The surface covered by this binder was an exposed β-strand, the loop following it and part of a neighbouring helix on a DUF2507 domain-containing protein from Bacillaceae. The binder was an antibody Fv, with residues numbered sequentially along each chain. All structures and binding effects described here were computed, and none was measured.

Target sequence: MVRETNQFGYDLIRNDVLKDVLGKEHDSILYWIGKSLARKYPTSTIEELISFFEEANWGLLSRTKEKKNMQMFELTGPWMVKGDERCYQLEAGFLAQQLESWYNCIAGATYSAKKQVIHITVELDRKDQII

Starting design: VH: QVQLVQSGAEVKKPGSSVKVSCKASGYDFDDDSMHWVRQAPGQGLEWIGYIAPFNGKTEYNQKFKDKATITADESTNTAYMELSSLRSEDTAVYYCARIDDGLDYWGQGTLVTVSS VL: DIQMTQSPSTLSASVGDRVTITCSASSSVTLVHWYQQKPGKAPKLLIYTTYNLQSGVPARFSGSGSGTEFTLTISSLQPDDFATYYCHQTYRAPYTFGQGTKVEVK

A model of the two together, with the target as the first chain:
Amino acid sequence: MVRETNQFGYDLIRNDVLKDVLGKEHDSILYWIGKSLARKYPTSTIEELISFFEEANWGLLSRTKEKKNMQMFELTGPWMVKGDERCYQLEAGFLAQQLESWYNCIAGATYSAKKQVIHITVELDRKDQII
Amino acid sequence: QVQLVQSGAEVKKPGSSVKVSCKASGYDFDDDSMHWVRQAPGQGLEWIGYIAPFNGKTEYNQKFKDKATITADESTNTAYMELSSLRSEDTAVYYCARIDDGLDYWGQGTLVTVSS
Amino acid sequence: DIQMTQSPSTLSASVGDRVTITCSASSSVTLVHWYQQKPGKAPKLLIYTTYNLQSGVPARFSGSGSGTEFTLTISSLQPDDFATYYCHQTYRAPYTFGQGTKVEVK
Repeated sequence: MVRETNQFGYDLIRNDVLKDVLGKEHDSILYWIGKSLARKYPTSTIEELISFFEEANWGLLSRTKEKKNMQMFELTGPWMVKGDERCYQLEAGFLAQQLESWYNCIAGATYSAKKQVIHITVELDRKDQII
Repeated sequence: QVQLVQSGAEVKKPGSSVKVSCKASGYDFDDDSMHWVRQAPGQGLEWIGYIAPFNGKTEYNQKFKDKATITADESTNTAYMELSSLRSEDTAVYYCARIDDGLDYWGQGTLVTVSS
Repeated sequence: DIQMTQSPSTLSASVGDRVTITCSASSSVTLVHWYQQKPGKAPKLLIYTTYNLQSGVPARFSGSGSGTEFTLTISSLQPDDFATYYCHQTYRAPYTFGQGTKVEVK
């Protein structure tokens, strides 16, 4: 069974409706909502994380660097073309919270857009993991 | 000046084991995952698995999970891959490679020959 | 498992030719990496994350593609470019390579 994705309808919610409702705090609220969603939908592995992104229509997620205090991800999708207005703070906050849970540490995420790829960097504070 | 230096060629009998080493220098060994890739004579590249040295986490290609064991020693900046129950089809060049936006630095390769 | 299939498997070309190698994934991947290998040598990274030249790689090499179809292009083949080329996906384990494309003289 093939599922059709209505990109216009999803973009209408992500890019227009949420901006109008959330106003000036739109980007920061999306980050915190992403963290809240990660607590509601916890993952334990990179495969579960990748599967969640596919199911949520957030795109194809790859972890490209796994360093001691930092992990990097790349996110692609057919909507990520010139003129893409989507704010990826939702995805960044989600990733930060998942990695906080996986490693029992504080994490923060930022993103940047380059051509057709969204780069998400999650910084981990592992030195404060003492329980 | 990132450099990965592997142990020398090995000739082994079927049923034995071999441990290939990969000594890293020129970067922080804990920062990047170390991958292992094999190439049988006249064949292409085949991914075996990796280790993240900072926490010892490994992942294996299912084809090799009962064949290969990947470890790392942070105190010597050395990754290891042990191949068990060697058979003639395990004859190949085995490479270690660091990943950082791709496998950017490779060891020179270790030829493991399994023959009676 | 995601299968990576390169086309062609072997390519005969002359110095100065434009060479195009394709890599097809059995399902969508985020990106691919490209490697060059000469006989008796370890592979060498050419292109990472589909588009980006590794340091020291000549500008005649370029990469493109998305989804399931990716391309390595050599704009003007040089004698040093006769080698075997591999694509590689790191989206889902096992992180598979293409079967290789041998670029050979004439």

## Candidate 1

Heavy-chain S33T and F54W with light-chain Y91W had a strongly beneficial effect on predicted affinity. The starting design could not be placed reliably on the target, so there were no earlier contacts to compare.

Heavy-chain T33 now rested against target E66, while heavy-chain W54 covered target E66, K67 and K68. Light-chain W91 lay against target I50 and S62, hydrogen bonding to S62 and the L61 backbone. Broad indole rings suit both hydrophobic residues and the aliphatic stems of charged ones, so the tryptophans may have anchored the site's two ends. All three substitutions were carried forward.

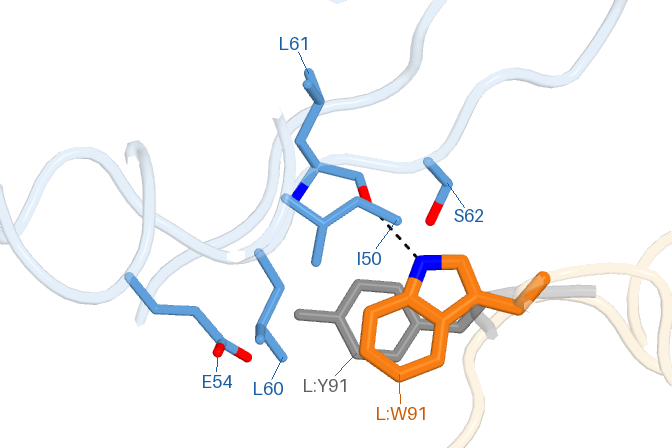
Light-chain Y91W near target I50, L61 and S62, with the old side chain gray, the new one orange and target residues blue. Each close-up shows one of several predicted models, with close polar atoms joined by dashes; some don't hold up in repeat predictions, and the text doesn't count them.

## Candidate 2

When heavy-chain D30I and D100V were made, the binder was predicted to bind far worse than the best design so far. Heavy-chain D30 had formed a salt bridge with target K68, and heavy-chain D100 with target K65 and K67. Isoleucine only grazed K68, and valine lay against K65 without offsetting its charge. Heavy-chain Y50 and K57 also lost their bonds to target E66. These lysines apparently favored acidic partners, and the pair was discarded.

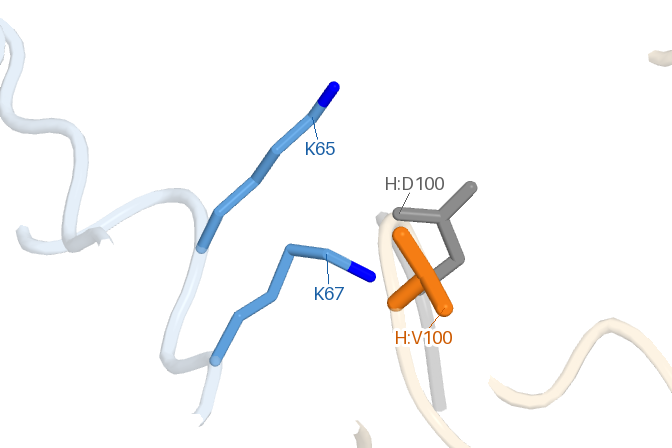
Heavy-chain D100V beside target K65 and K67.

## Candidate 3

As for heavy-chain D31M and Y50A, the binder ended up binding much worse in the prediction. Heavy-chain D31 had made a backbone-to-backbone hydrogen bond with target K68, and heavy-chain Y50 had touched and hydrogen bonded to target E66. No dependable pose remained. Methionine could in principle keep a backbone bond, so the lost charge or the missing ring may have mattered more. Neither substitution was kept.

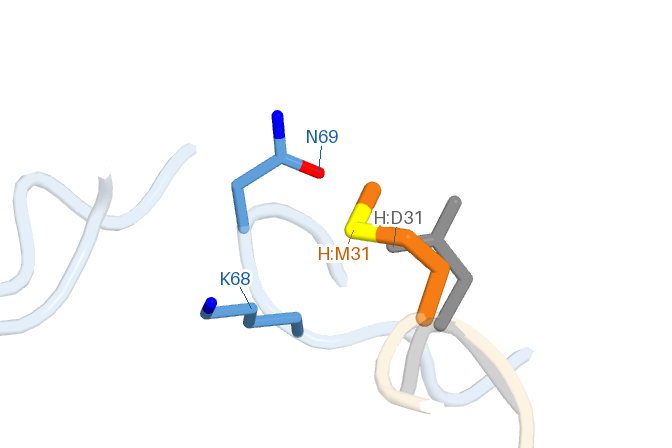
Heavy-chain D31M beside target K68 and N69.

## Candidate 4

Computationally, the binder carrying heavy-chain A52R and D101Y bound more favorably than the best design so far. Heavy-chain A52 had made no consistent contact, but arginine reached target E66 and formed a salt bridge, despite the nearby positive charge of target R63. Heavy-chain K57 lost both its bridge to E66 and its proximity to R63, as though arginine had taken over its role.

Heavy-chain Y101 gave up the aspartate's salt bridge with target K65 to lie against target T64 and K65, and heavy-chain D100 lost its bridge to target K67. The new contacts seemingly outweighed these losses, and both substitutions were retained.

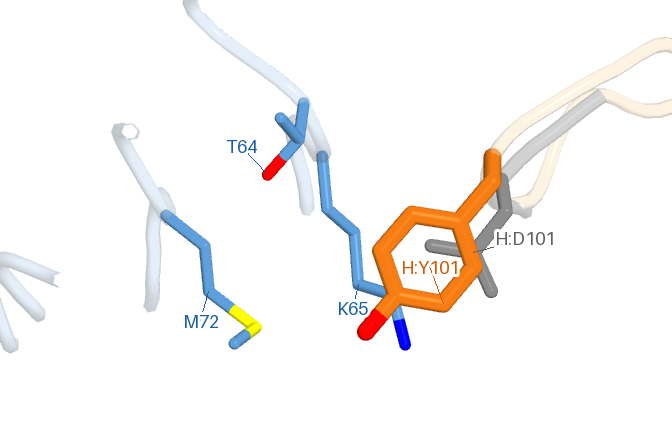
Heavy-chain D101Y beside target T64, K65 and M72.

## Candidate 5

The predicted effect of heavy-chain R52D and Y101E with light-chain T30L was strongly detrimental. The binder could no longer be positioned with confidence. Aspartate put a negative charge where arginine had paired with target E66, a plausible source of repulsion. Glutamate removed the ring from target T64 and K65, and leucine lacked the hydroxyl of light-chain T30, which had hydrogen bonded to target S62 while touching L60. All three were dropped.

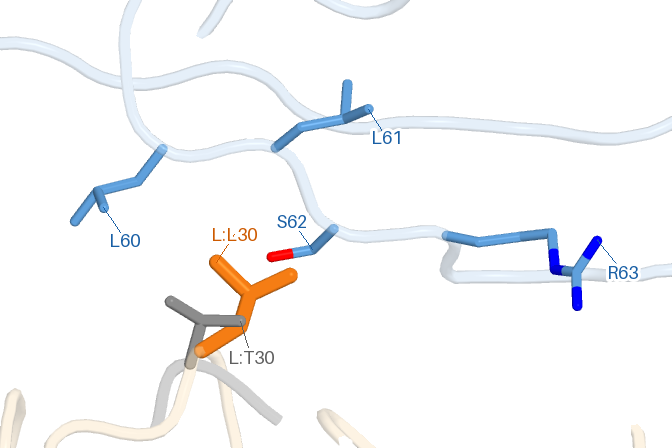
Light-chain T30L near target L60 and S62, with the variant laid onto the earlier design's pose.

## Candidate 6

With heavy-chain D32S and Y101K, the binder was expected to bind far worse. Its placement again became uncertain. Serine could not reproduce the salt bridge from heavy-chain D32 to target K67, and lysine brought a positive charge to where tyrosine had met target T64 and K65. Both shifted the charge toward positive opposite a lysine-rich stretch, a likely reason for the decline. The pair was set aside.

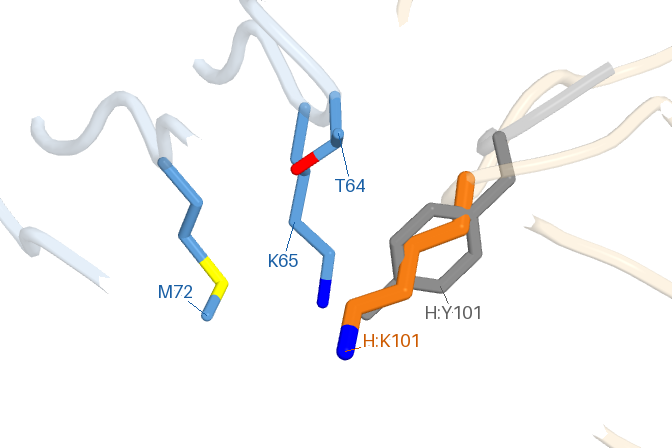
Heavy-chain Y101K beside target T64, K65 and M72.

## Candidate 7

For heavy-chain Y50F and light-chain L31Q, modelled binding ended up about as good as before. Phenylalanine lost the tyrosine's hydrogen bond to target E66, keeping only faint contact. Light-chain L31 had rested on target S62 and T64, whereas glutamine merely brushed S62, R63 and T64. Neither the hydroxyl nor the leucine appeared essential, but the best design so far stayed unchanged.

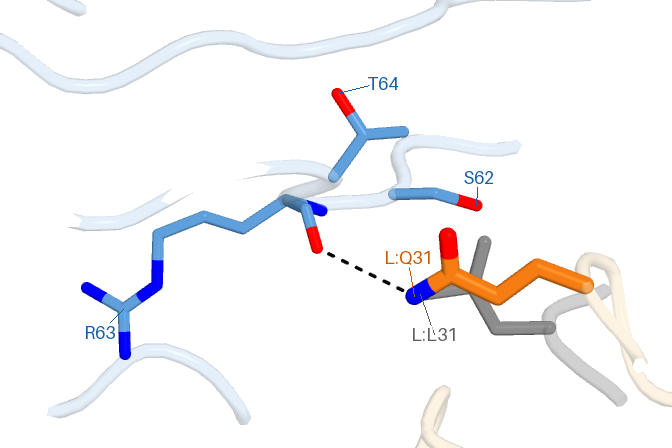
Light-chain L31Q beside target S62, R63 and T64.

## Candidate 8

In the computation, the binder with heavy-chain D32Y and I99K compared favorably with the best design so far. Tyrosine replaced a salt bridge to target K67 with packing against that residue, while heavy-chain D31 supplied K67 with an acidic partner. A ring can cover a lysine's stem in a way that the serine of candidate 6 could not, which may have helped. Heavy-chain I99 had had no steady contact, and lysine only skimmed target T64, so its contribution was unclear. Both substitutions were carried forward.

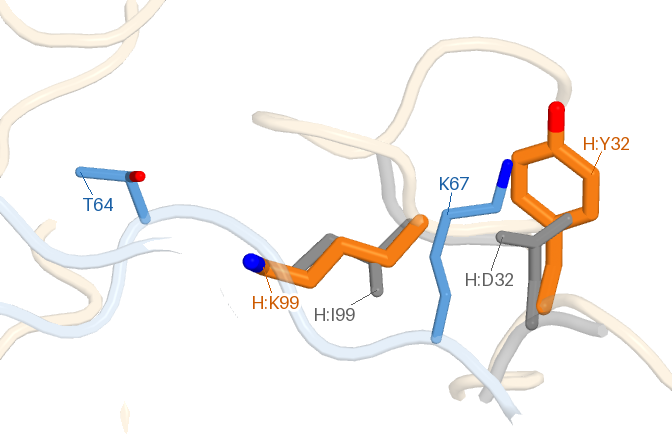
Heavy-chain D32Y and I99K near target K67 and T64.

## Candidate 9

Little effect on affinity was expected from light-chain T30A and L31N. Alanine lost the threonine's hydrogen bond to target S62 and kept only slight contact with target L60 and S62. Asparagine exchanged the leucine's contact with S62 for a hydrogen bond to target E74. Either this compensated or the old contacts were worth little. Neither change was adopted.

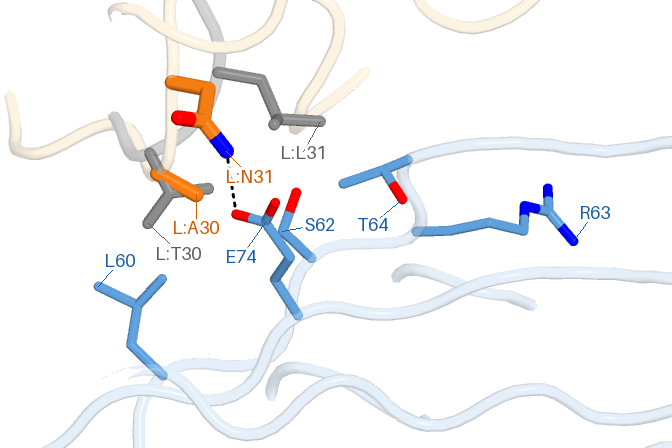
Light-chain T30A and L31N near target L60, S62 and E74.

## Candidate 10

If light-chain T30A and Y51D were made, the binder was predicted to bind about equally well. Alanine still touched target L60, but the hydrogen bond to target S62 disappeared, as did the contact of light-chain L31 with S62. Light-chain position 51 made no lasting contact as either residue. With no replacement bond this time, the threonine's hydroxyl looked dispensable. The design was left as it was.

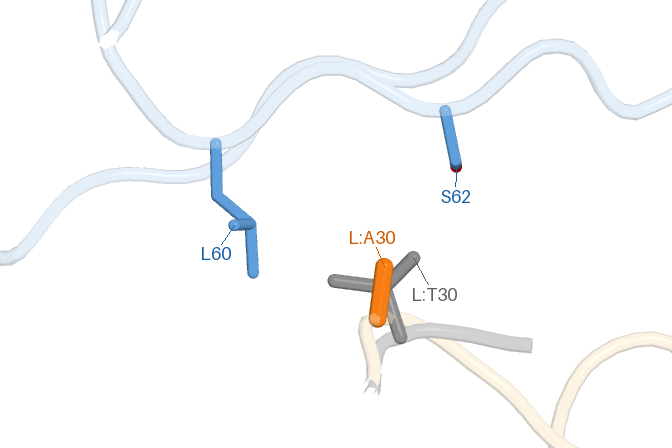
Light-chain T30A beside target L60 and S62.

## Candidate 11

As for heavy-chain D30E with light-chain L31M and R92F, predicted binding ended up far worse. Glutamate preserved the salt bridge to target K68, and methionine loosened the contact with target S62. Phenylalanine lay against target E47 and I50 but forfeited the salt bridge from light-chain R92 to target E54. Contacts also vanished between heavy-chain D31 and target K67, and between light-chain T30 and target L60. The arginine's loss was a plausible cause, though not isolated, and the set was rejected.

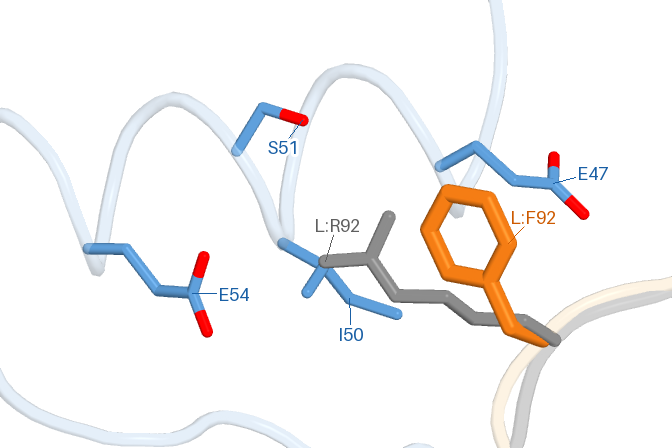
Light-chain R92F beside target E47, I50 and E54.

## Candidate 12

Computationally, the binder carrying heavy-chain Y101D and light-chain L31N bound comparably to the best design so far. Aspartate gave up the tyrosine's contact with target T64 but restored the salt bridge to target K65. Target K67 switched partners from heavy-chain D31 to D100. Asparagine again left target S62 to bond with E74, while light-chain T30 shifted its packing from target L60 to S62. These exchanges apparently balanced, and neither substitution was kept.

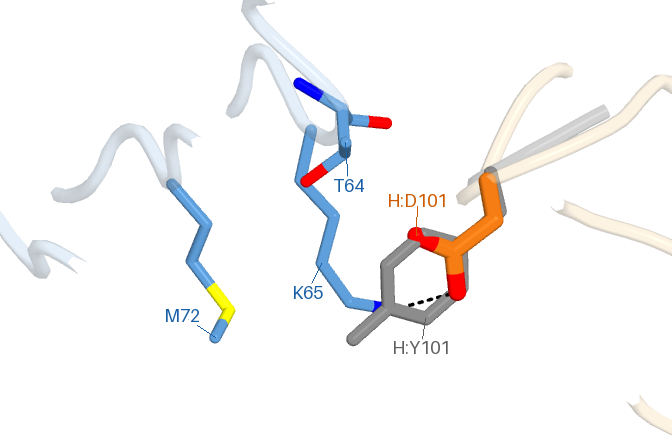
Heavy-chain Y101D beside target T64, K65 and M72.

## Candidate 13

Heavy-chain Y101M with light-chain R92N was highly detrimental to predicted affinity. Methionine kept the contacts with target T64 and K65 and added M72, while heavy-chain K99 gained a hydrogen bond to the target T64 backbone. Asparagine, however, lost the salt bridge to target E54 and scarcely reached E47, and light-chain L31 left target S62. Suspicion again fell on the missing arginine, and the pair was discarded.

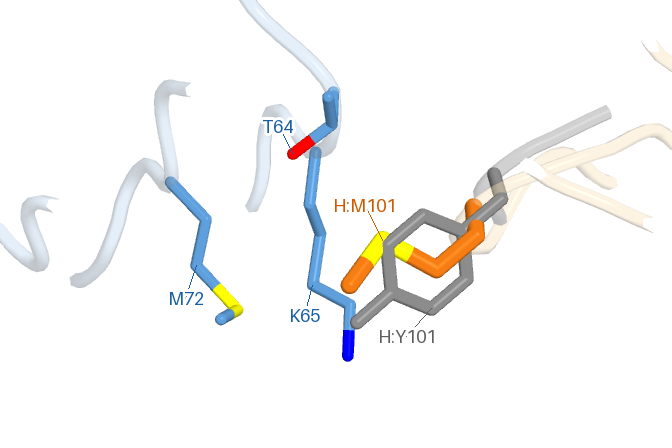
Heavy-chain Y101M beside target T64, K65 and M72.

## Candidate 14

Once heavy-chain R52S and light-chain R92S were made, the binder was expected to bind much worse. No reliable pose was found. The arginines had paired with target E66 and E54, respectively, and short, neutral serines could replace neither their reach nor their charge. Their separate contributions remained unknown, and both arginines stayed.

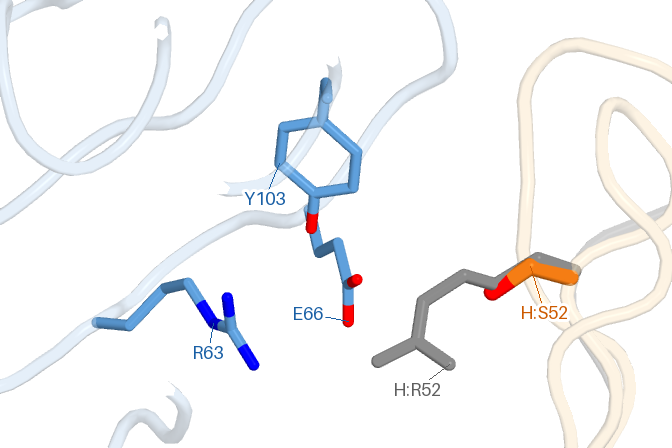
Heavy-chain R52S near target R63 and E66, with the variant laid onto the earlier design's pose.

## Candidate 15

With heavy-chain W54T and Y101W, the binder ended up far weaker in predicted binding. Its position on the target was unresolved. Threonine was probably too small to cover target E66, K67 and K68 as tryptophan had, and the larger ring at heavy-chain position 101 may have fitted poorly against target T64 and K65. Both were dropped.

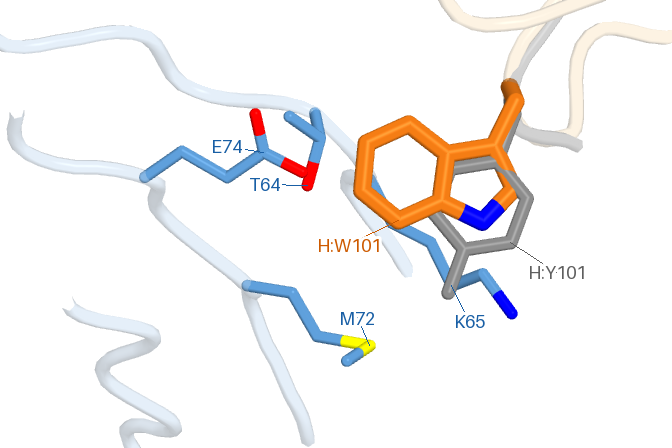
Heavy-chain Y101W near target T64, K65 and M72, with the variant laid onto the earlier design's pose.

## Candidate 16

The binder carrying heavy-chain Y101D and light-chain A93L was computed to bind much like the best design so far. Aspartate again traded contact with target T64 for a salt bridge to K65. Light-chain A93 had grazed target E47, and leucine hydrogen bonded to it through its own backbone. Heavy-chain Y50 gained packing against target E66, while heavy-chain D31 lost target K67 and light-chain L31 lost target S62.

Neither change was retained. Aspartate's repeated tolerance suggested that heavy-chain R52 had supplied much of the gain in candidate 4, although no candidate tested it alone.

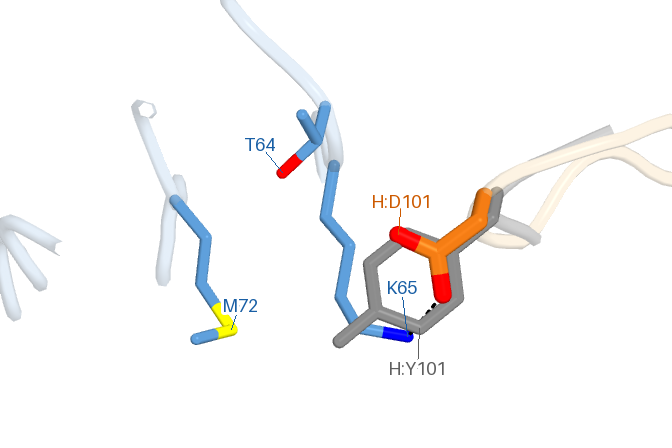
Heavy-chain Y101D near target T64 and K65.

## Candidate 17

The expected effect on affinity of heavy-chain D30M, D100F and Y101N was severely detrimental. The binder adopted a different pose. Methionine lost the salt bridge to target K68 and only brushed target Y103. Phenylalanine gave up the bridge to target K65, lying against target R63, K65 and E66 with a backbone hydrogen bond to R63. Asparagine left target T64 and K65 to hydrogen bond with R63. These contacts apparently could not replace the acidic pairings, and the set was rejected.

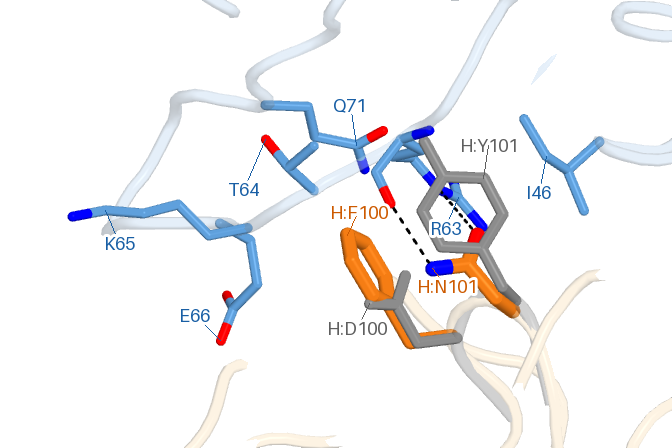
Heavy-chain D100F and Y101N near target R63, K65 and E66, with the old binder laid onto the new pose.

## What the predictions favored

Candidate 8 was the best overall, with a confidently modelled interface and far better predicted binding than the start. It carried heavy-chain D32Y, S33T, A52R, F54W, I99K and D101Y, and light-chain Y91W.

Final design: VH: QVQLVQSGAEVKKPGSSVKVSCKASGYDFDDYTMHWVRQAPGQGLEWIGYIRPWNGKTEYNQKFKDKATITADESTNTAYMELSSLRSEDTAVYYCARKDYGLDYWGQGTLVTVSS VL: DIQMTQSPSTLSASVGDRVTITCSASSSVTLVHWYQQKPGKAPKLLIYTTYNLQSGVPARFSGSGSGTEFTLTISSLQPDDFATYYCHQTWRAPYTFGQGTKVEVK

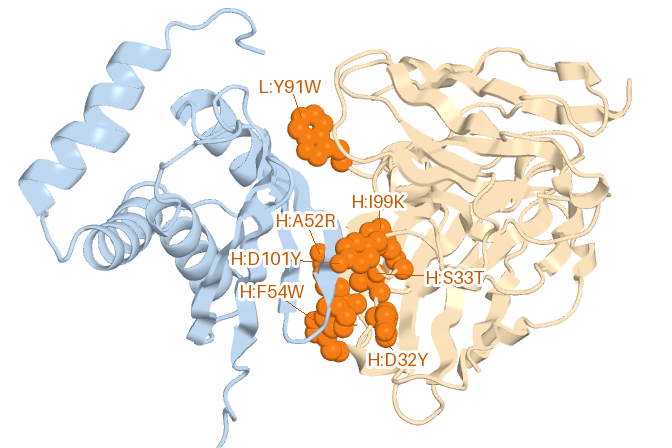
The final complex, with the target pale blue, the binder pale orange and side chains that differ from the start as orange spheres.

Because substitutions always came in groups, individual roles remained inferences. The predictions favored matching charges across the site: heavy-chain D30, D31 and D100 opposite target K68, K67 and K65, heavy-chain R52 opposite target E66, and light-chain R92 opposite target E54. They also favored aromatic cover, with heavy-chain W54 over target E66 to K68, heavy-chain Y32 against target K67, and light-chain W91 against target I50 and S62.

Heavy-chain position 101 accepted tyrosine or aspartate, heavy-chain position 50 tolerated phenylalanine, and light-chain positions 30, 31, 51 and 93 allowed some variation. The changes to avoid, according to the predictions, were replacing the interface aspartates with aliphatic residues, removing either arginine, and shrinking the rings at heavy-chain positions 50 and 54 to small side chains.